# Designing a minibinder against a response regulator receiver protein

The target is a response regulator receiver protein from Sphingomonadaceae, possibly a single domain of it: MLGEHMPGVRQTPSNRSSDELVGRLLYVEDNAQIAEITCMMMEDMGLEITQAASAEEALLIAGDGELQFDMVLTDVVMPGLSGVQLARRLNRRWPDLPIVLVSGFSDELAAGYGAQYELLRKPFTRGALLGTLQRHLDGEFYQTV

The starting design is a minibinder of 63 residues: RRRRRRERFERLEAYMEEYFREYPEDQEELRREYPGNFDRSEFLLLFLTFVDELERRRRRRRR

Predicted structure:
């Protein structure tokens, strides 16, 4: 039809579709059923996912060496160390590592950390998840939100 | 690999269906709050997240 065409240079999609990402993500979620589905969604977006069931496991996986992840997605409320405590420990080692906190409706602790960390509310849709991940993995404003 | 993913998905869907049979008002609430077009994995994720929040509330109330 009479599309505006892309007479110009770009239609950003030439790099990838809005549903495709590239990156290595550390995902921390203690609910195995939620983790399974969320991992599937993120893998379908093109990400390489490493899963941890606790903040303690995530710290062991991240280790002391070179950073192996491009970002972290972690629940706030978990048995043991919280996601906020995990995020602070990871950012002491890797200050520029993007970390997104996943919070529920009643996670009042997370409400105070929105200035330090981006929050992704539960329950979330694929679109909300994708938008959040895009902001940290691509850096292009034209693709976020 | 294909079989394991399919079996896990079907198990979670069966759990969701049984849950909504027991608590049909929760299904209505989810549909009302999220009326869009969801693929299977999106809706399953919404359901599991919803149930996880409810389970945490129940533990606090000490049924």
């Amino acid at each position: 039809m009479l599309g505006e065409h892309m007479p110009g240079v770009r239609q950003t999609p030439s790099n990838r579709s809005s549903d495709e990402l590239v990156g290595r993500l550390l995902y921390v979620e203690d609910n195995a059923q939620i983790a399974e589905i969320t991992c599937m969604m993120m893998e379908d977006m093109g990400l390489e996912i490493t899963q941890a069931a606790s903040a303690e496991e995530a710290l062991l996986i991240a280790g002391d060496g070179e950073l192996q992840f491009d970002m972290v997605l972690t629940d706030v409320v978990m048995p043991g160390l919280s996601g906020v405590q995990l995020a602070r420990r990871l950012n002491r080692r890797w200050p520029d590592l993007p970390i997104v906190l996943v919070s529920g409706f009643s996670d009042e602790l997370a409400a105070g950390y929105g200035a330090q960390y981006e929050l992704l509310r539960k329950p979330f849709t694929r679109g909300a998840l994708l938008g959040t991940l895009q902001r940290h993995l691509d850096g292009e404003f034209y693709q976020t939100v | 690999r294909r079989r394991r993913r399919r079996e896990r998905f079907e198990r979670l869907e069966a759990y969701m269906e049984e849950y909504f049979r027991e608590y049909p008002e929760d299904q209505e609430e989810l549909r009302r709050e999220y009326p869009g077009n969801f693929d299977r994995s999106e809706f399953l994720l919404l359901f599991l997240t919803f149930v996880d929040e409810l389970e945490r509330r129940r533990r606090r109330r000490r049924r």

The site on the target has a helical face, where hydrophobic I34, I37, M40 and M41 lie among polar Q33, E36 and D44. Beside it, a target loop runs from K122 through P123, F124 and T125 into the helical residue R126. Other target loops contribute N31 and F105.

Helix 1 of the starting binder meets the helical face through R5, R8, F9 and L12, while helix 3 spans that face and the neighboring loops. All structures and outcomes described here are model predictions, not experimental measurements.

Each candidate is made from, and compared with, the parent sequence, meaning the best design so far. Mutations are always in the binder.

## Helix 3 between the target's helix and loop

The E42D variant is predicted to bind the target less tightly than the parent sequence. Binder E42, in helix 3, rests against target R126. The shorter aspartate keeps that contact and the negative charge, and it adds a hydrogen bond to the arginine's backbone, so the contacts do not explain the loss. The parent sequence keeps E42.

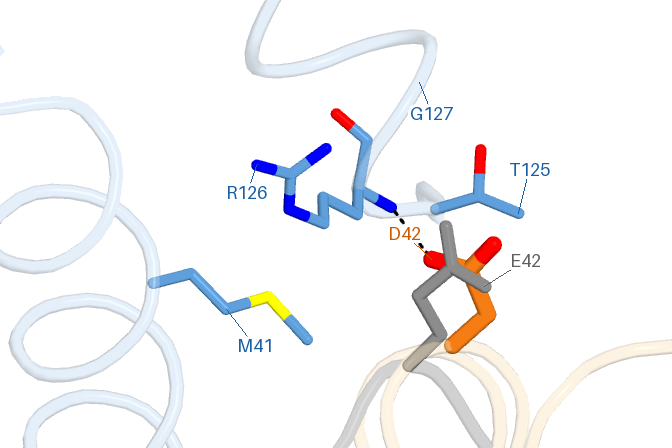
E42D is shown near target M41, T125, R126 and G127, with the old side chain in gray, the new one in orange and target residues in blue. Dashes in these pictures mark polar contacts in a single prediction; the text follows the consensus of the predictions, so the two can differ.

Computed for E33R with T49V: tighter binding to the target. Binder position 33, in helix 2, makes no lasting target contact with either side chain. In helix 3, binder T49 lies against target K122 and P123, and valine keeps both while also reaching target I34. Binder L12 additionally meets target E36.

Valine has the shape of threonine with a methyl in place of the hydroxyl, which plausibly suits these nonpolar surroundings, although the two mutations are not tested separately. Both enter the parent sequence.

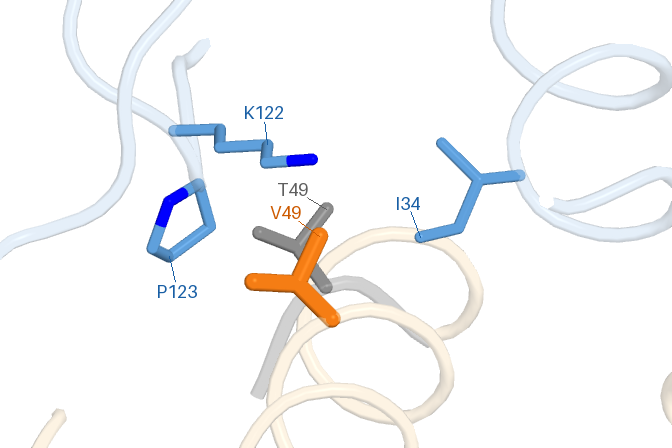
T49V is shown with target I34, K122 and P123.

When V49A is applied, binding is expected to weaken greatly. Where valine fits against target I34, K122 and P123, alanine only grazes target I34 and F105. Binder L45 picks up contact with target I34, but this does not make up the difference. The likely cause is that removing valine's methyl groups leaves a gap between the target's helix and loop. Binder V49 stays.

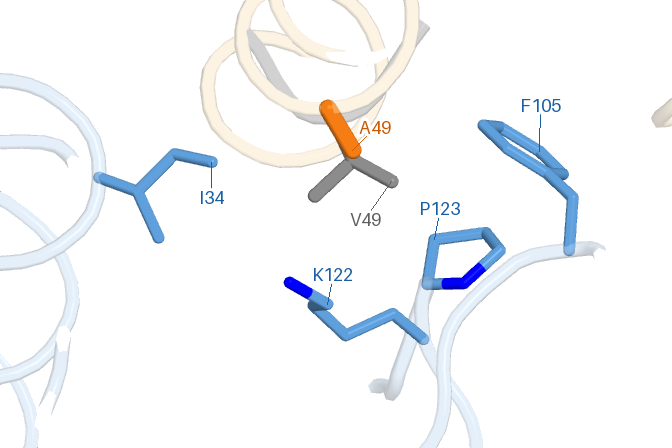
V49A is shown with target I34, F105, K122 and P123.

For S41M, predicted binding improves. The small serine in binder helix 3 only brushes target I37, M41 and R126, whereas methionine settles against target M40 and M41. A long, flexible, nonpolar side chain probably covers this hydrophobic patch better. The gain comes despite the loss of a salt bridge between binder D39 and target R126, and S41M is carried forward.

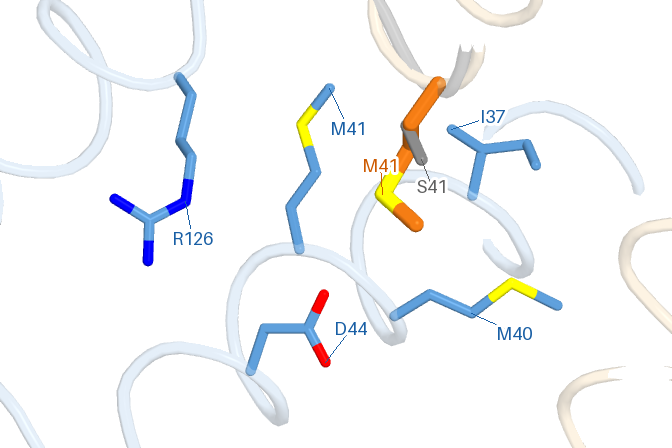
S41M is shown with target I37, M40, M41, D44 and R126.

Judged against the parent sequence, the candidate with L46A and V51K has a firmer predicted hold on the target. Both mutations are in helix 3. Alanine touches target P123 just as leucine does, and binder position 51 has no regular partner before or after.

The contact changes lie elsewhere. Binder F38 meets target T125, binder L45 reaches target P123, and binder D39 regains its salt bridge with target R126, while binder Y34 loses target F105. A smaller residue at binder position 46 may let the target loop sit closer, but the effect cannot be assigned to either mutation alone. Both join the parent sequence.

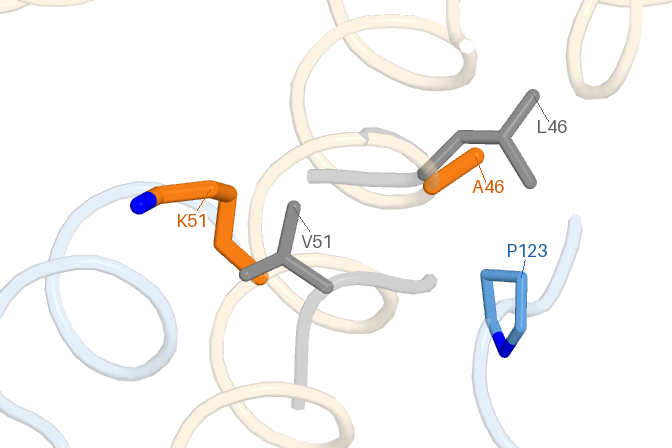
L46A and V51K are shown with target P123.

## Helix 1 and the start of helix 3

The variant with Y15I and E42D is predicted to bind about as tightly as the parent sequence. Binder position 15, in helix 1, skims target Q33 with either side chain. In the current parent sequence, E42 lies against target T125 and R126 and hydrogen bonds to the R126 backbone. Aspartate keeps that bond and the contact with target T125.

Binder K51 gains a hydrogen bond to target Q33 and binder L48 reaches target I37, while binder L45 loses target P123 and binder E53 loses its hydrogen bond to the target F105 backbone. These shifts may offset one another. Since E42D alone is unfavorable in the starting design, its effect appears to depend on context. Neither mutation is kept.

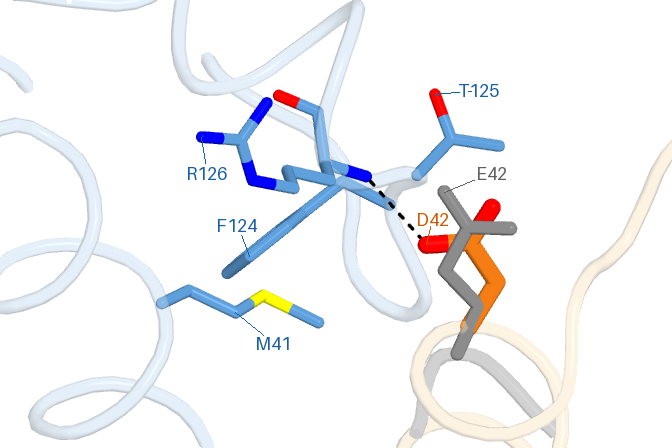
E42D is shown with target M41, F124, T125 and R126.

Computed for L12Y with M41E: weaker binding to the target. In helix 1, tyrosine keeps leucine's contacts with target Q33 and I37 and adds packing and a hydrogen bond with target E36. In helix 3, binder M41 by now lies against target I37, M40, M41 and R126. Glutamate trades this packing for a salt bridge with target R126 and brings its negative charge close to target D44.

Binder F9 also loses target I37, and binder E53 loses its bond to target F105. Lost hydrophobic cover and charge repulsion probably outweigh the new polar bonds, though L12Y may contribute. Both mutations are dropped.

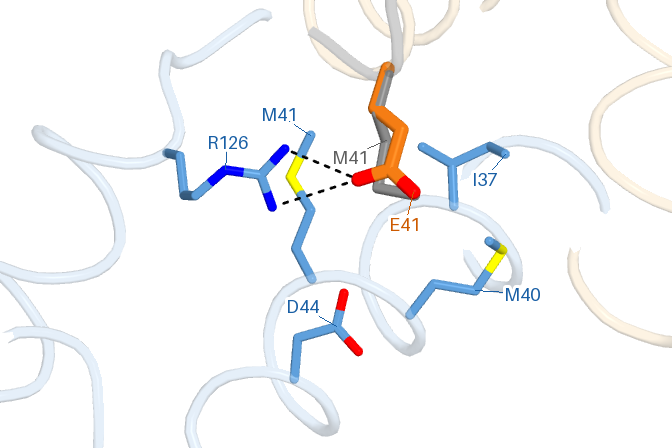
M41E is shown with target I37, M40, M41, D44 and R126.

When R8K is applied, binding is expected to remain about the same. Binder R8, in helix 1, lies along target E36 and forms a salt bridge with it. Lysine retains the positive charge but makes only glancing contact with target E36 and M40. The bridge therefore seems to add little, as is common when water competes for the charged groups. The parent sequence retains R8.

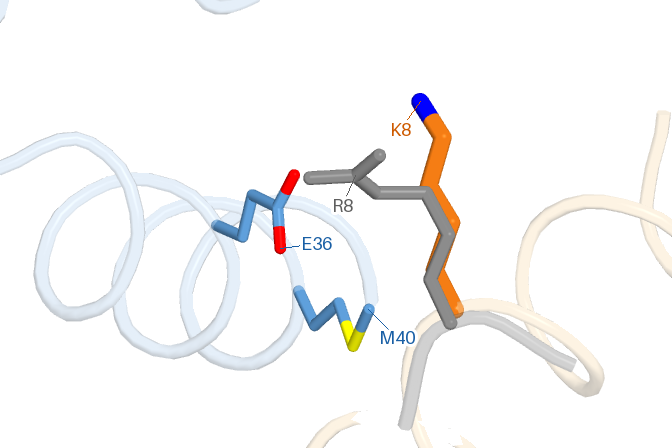
R8K is shown with target E36 and M40.

## Along the target's loops

For E42S with L45H, predicted binding holds roughly level. Both sit in helix 3. Serine preserves the contact with target T125 and the hydrogen bond to the target R126 backbone, showing that this modelled bond needs no charge. Histidine keeps leucine's contacts with target I37, M41, P123 and F124 and adds a hydrogen bond to the F124 backbone.

Binder L48 gains target I37, but the salt bridge from binder D39 to target R126 and the bond from binder E53 to target F105 disappear. Histidine's new bond may just repay the cost of placing a polar ring among nonpolar residues. The parent sequence is unchanged.

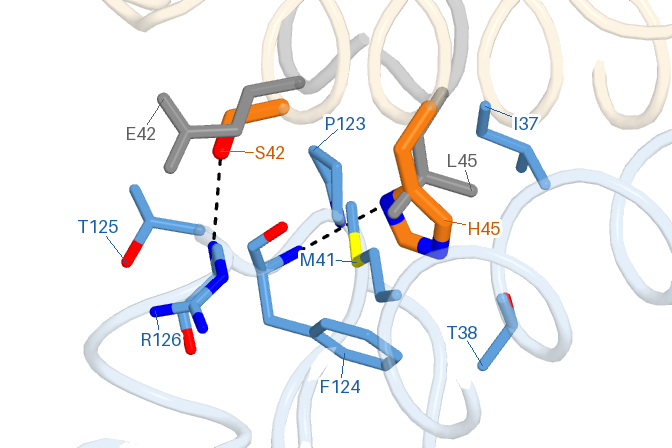
L45H and E42S are shown with target I37, T38, M41, P123, F124, T125 and R126.

Judged against the parent sequence, the candidate with E42L and L44F has a far looser predicted hold. Before these helix 3 mutations, binder E42 engages target T125 and R126, and binder L44 rests on target I37. Afterward the binder cannot be placed reliably, so its new contacts are unknown. A leucine side chain cannot hydrogen bond to the target backbone, and phenylalanine may crowd the helical face. Either could be responsible, and neither is kept.

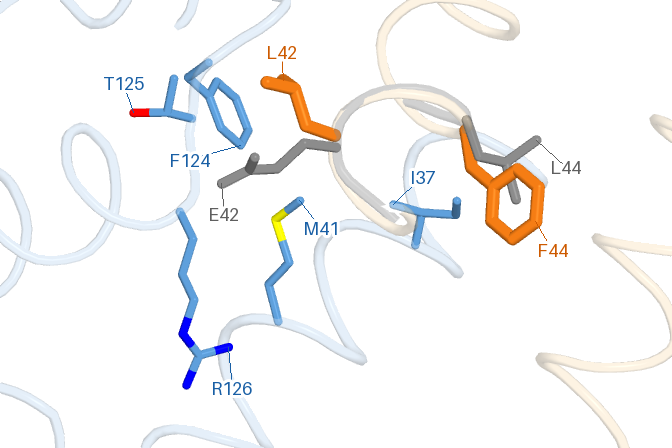
E42L and L44F are shown with target I37, M41, F124, T125 and R126.

The variant with R1W and V49Q is predicted to bind less tightly than the parent sequence. The binder's first residue has no stable contact in either form. In helix 3, glutamine keeps valine's contacts with target I34, K122 and P123, and it extends to target F124 and hydrogen bonds to its backbone.

However, binder L45 and A46 both lose target P123, and binder D52 comes near the like charge of target E29. The longer polar side chain probably disturbs the surrounding fit, although it is not tested alone. Both mutations are discarded.

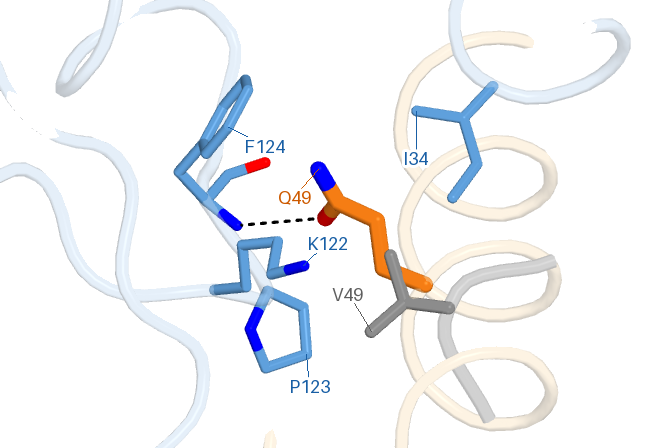
V49Q is shown with target I34, K122, P123 and F124.

Computed for Y15I with E53Q: essentially unaltered binding. Binder position 15 again only skims target Q33. Binder E53, in helix 3, touches target F105 and hydrogen bonds to its backbone, while glutamine merely brushes target G104. Binder K51 gains a hydrogen bond to target Q33, and packing is lost between binder E42 and target R126 and between binder D52 and target N31. The link to target F105 appears dispensable, or at least replaceable. Neither mutation is adopted.

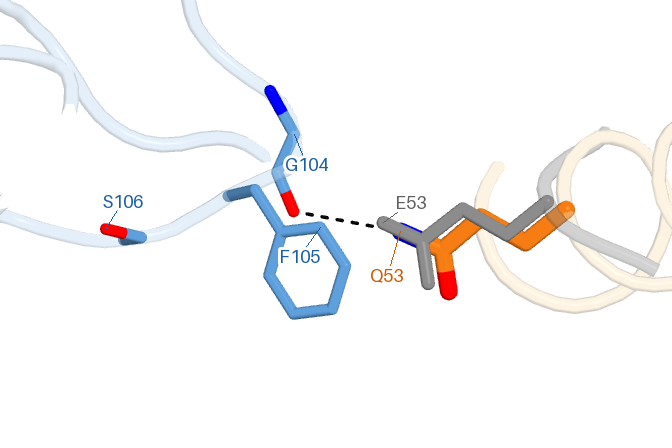
E53Q is shown with target G104, F105 and S106.

When E42Y and R56P are applied, binding is expected to weaken sharply. In the parent sequence's helix 3, E42 bonds to the target R126 backbone and R56 lightly touches target V77. The candidate has no dependable bound arrangement from which to read contacts. Tyrosine may be too bulky beside the target loop, and proline, which lacks a backbone amide hydrogen, may disrupt the helix. Their effects cannot be separated, and both are dropped.

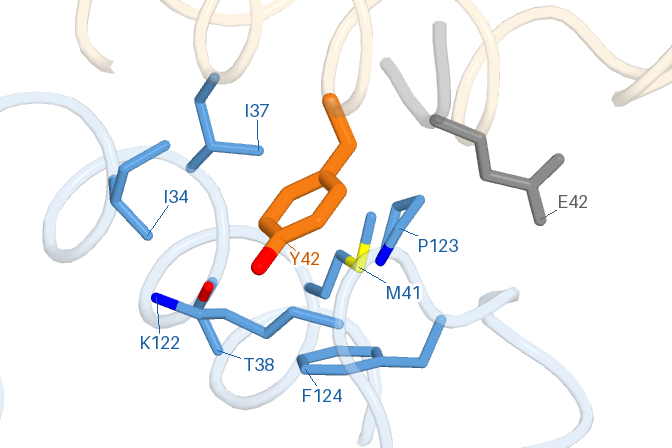
E42Y is shown with target I34, I37, T38, M41, K122, P123 and F124.

## The edges of the interface and the helical face

For R1P with R3L, predicted binding stays about level. These positions, at the binder's N terminus and early in helix 1, make no sustained target contact before or after mutation. Elsewhere, binder R8 gains target M40 and binder L48 gains target I37, while binder E53 loses its bond to target F105. The result fits a tip that lies outside the interface, and the parent sequence stays as it is.

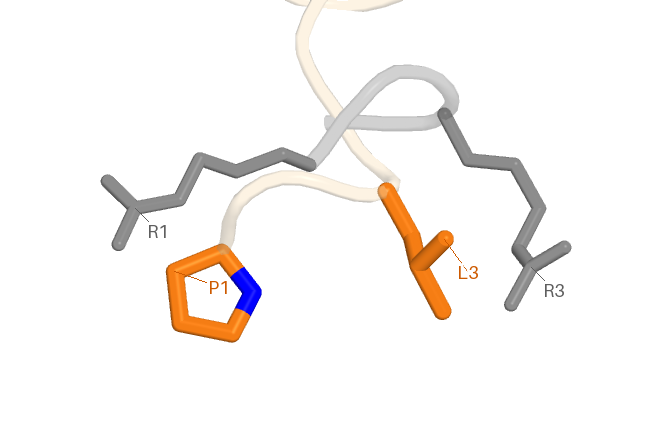
R1P and R3L are shown with the old binder laid onto the new pose and no target residue near enough to draw.

Judged against the parent sequence, the candidate with E42V and E53M has a looser predicted hold. In helix 3, valine still touches target T125 but gives up both the packing and the backbone hydrogen bond with target R126. Methionine stays against target F105 without bonding to its backbone, and binder F38 loses target T125. Other candidates lose the bond to target F105 at no evident cost, so E42V is the likelier cause, though this is an inference. Neither mutation is retained.

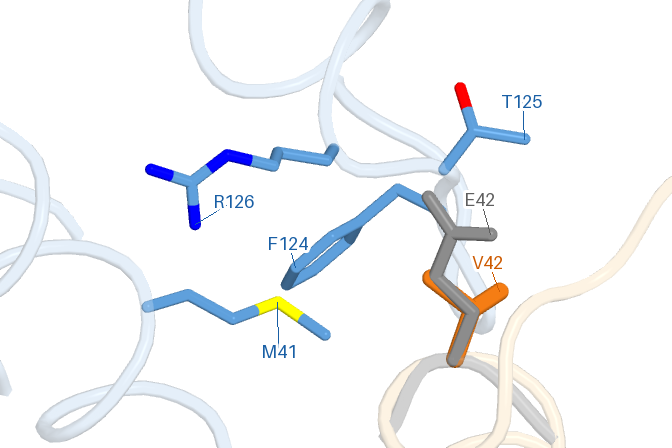
E42V is shown with target M41, F124, T125 and R126.

The variant with R8Q and L48I is predicted to bind less tightly than the parent sequence. In helix 1, glutamine still touches target E36 but cannot form the salt bridge. In helix 3, isoleucine keeps leucine's contacts with target Q33 and I34 and adds target I37.

Meanwhile binder R5 loses its salt bridge with target D44, binder F9 loses target I37, and binder E53 loses its bond to target F105. R8K suggests that the bridge to target E36 is expendable, so the cause may instead be the missing positive charge or isoleucine's branching nudging helix 1 aside. Both mutations are left out.

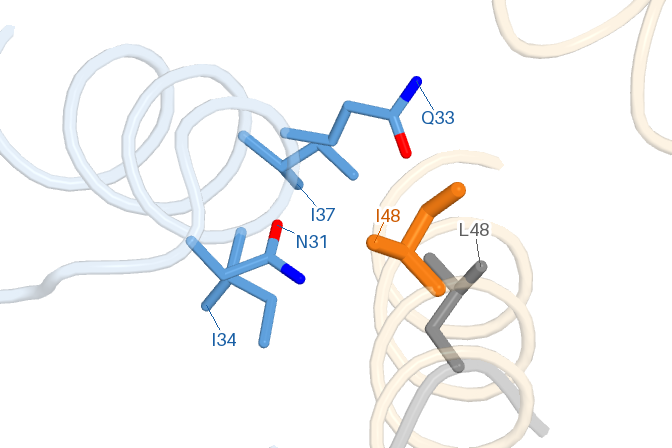
L48I is shown with target N31, Q33, I34 and I37.

Computed for Q27R: about the same binding to the target. This position in binder helix 2 has no persistent target contact as glutamine or arginine, so the added charge presumably finds no partner. The parent sequence keeps Q27.

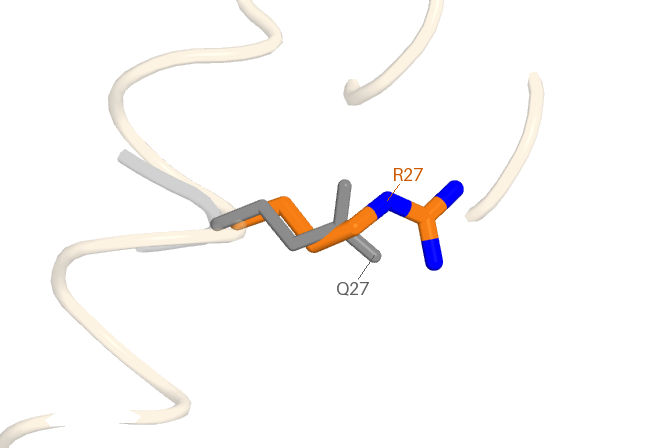
Q27R is shown with no target residue near enough to draw.

When Y34F and L48M are applied, binding is expected to weaken. In a binder loop, phenylalanine keeps tyrosine's contact with target P123 and adds target F105. In helix 3, methionine keeps target Q33 but exchanges target I34 for I37. Binder F9 loses target I37, binder L12 loses target Q33, and binder E53 loses its bond to target F105.

As in the L48I candidate, contacts from helix 1 fall away. This suggests that leucine best lets both binder helices sit on the target together, although neither replacement is tested alone. Neither mutation is kept.

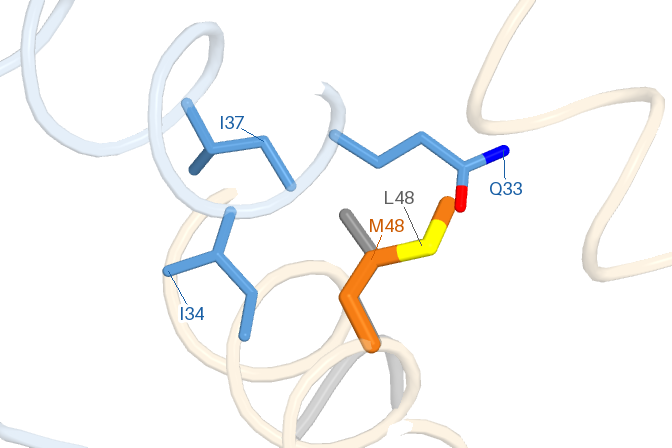
L48M is shown with target Q33, I34 and I37.

## The whole interface

The best design overall carries E33R, S41M, L46A, T49V and V51K. Its interface is modelled with confidence, and it is predicted to bind far more tightly than the starting design.

Its sequence is: RRRRRRERFERLEAYMEEYFREYPEDQEELRRRYPGNFDRMEFLLAFLVFKDELERRRRRRRR

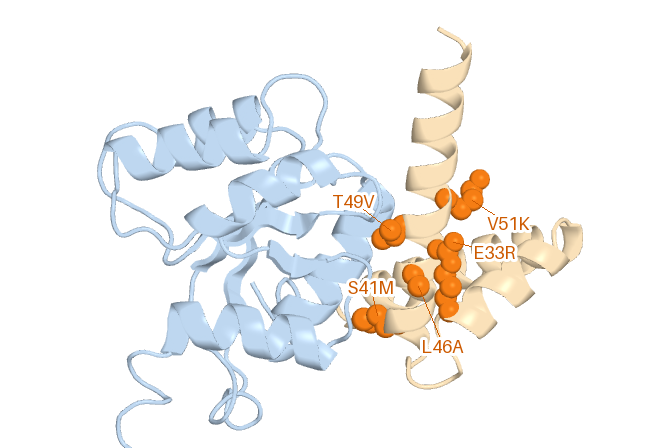
The whole final complex is shown with the target in pale blue, the binder in pale orange and the side chains that differ from the start as orange spheres.

The predictions favor a binder whose helix 3 lays a closely fitted nonpolar surface across the target's helical face and adjoining loop. The clearest preferences are methionine at binder position 41, covering target I37, M40 and M41, and valine at binder position 49, between target I34, K122 and P123. Binder L44, L45 and L48 complete this surface, with F9 and L12 alongside in helix 1. Binder A46 and K51 are favored as a pair, and histidine is tolerated at position 45 when accompanied by E42S.

Around this core, the predictions favor a polar side chain at binder position 42 that can hydrogen bond to the target R126 backbone. Glutamate is the safest choice, while serine and aspartate match it only in particular combinations. Binder R5, D39 and D52 make further polar links to target D44, R126 and N31, respectively, though none is tested directly. The salt bridge from binder R8 and the backbone bond from binder E53 seem less important, and the N-terminal tip and position 27 offer no predicted gain.

The predictions argue against shrinking binder position 49 or giving it a long polar side chain. With less certainty, because the mutations come in pairs, they also disfavor an acid at binder position 41, a hydrophobic or aromatic residue at 42, extra bulk at 44, isoleucine or methionine at 48, and proline within helix 3. On this target, an added hydrogen bond or salt bridge is not expected to make up for disturbed hydrophobic packing.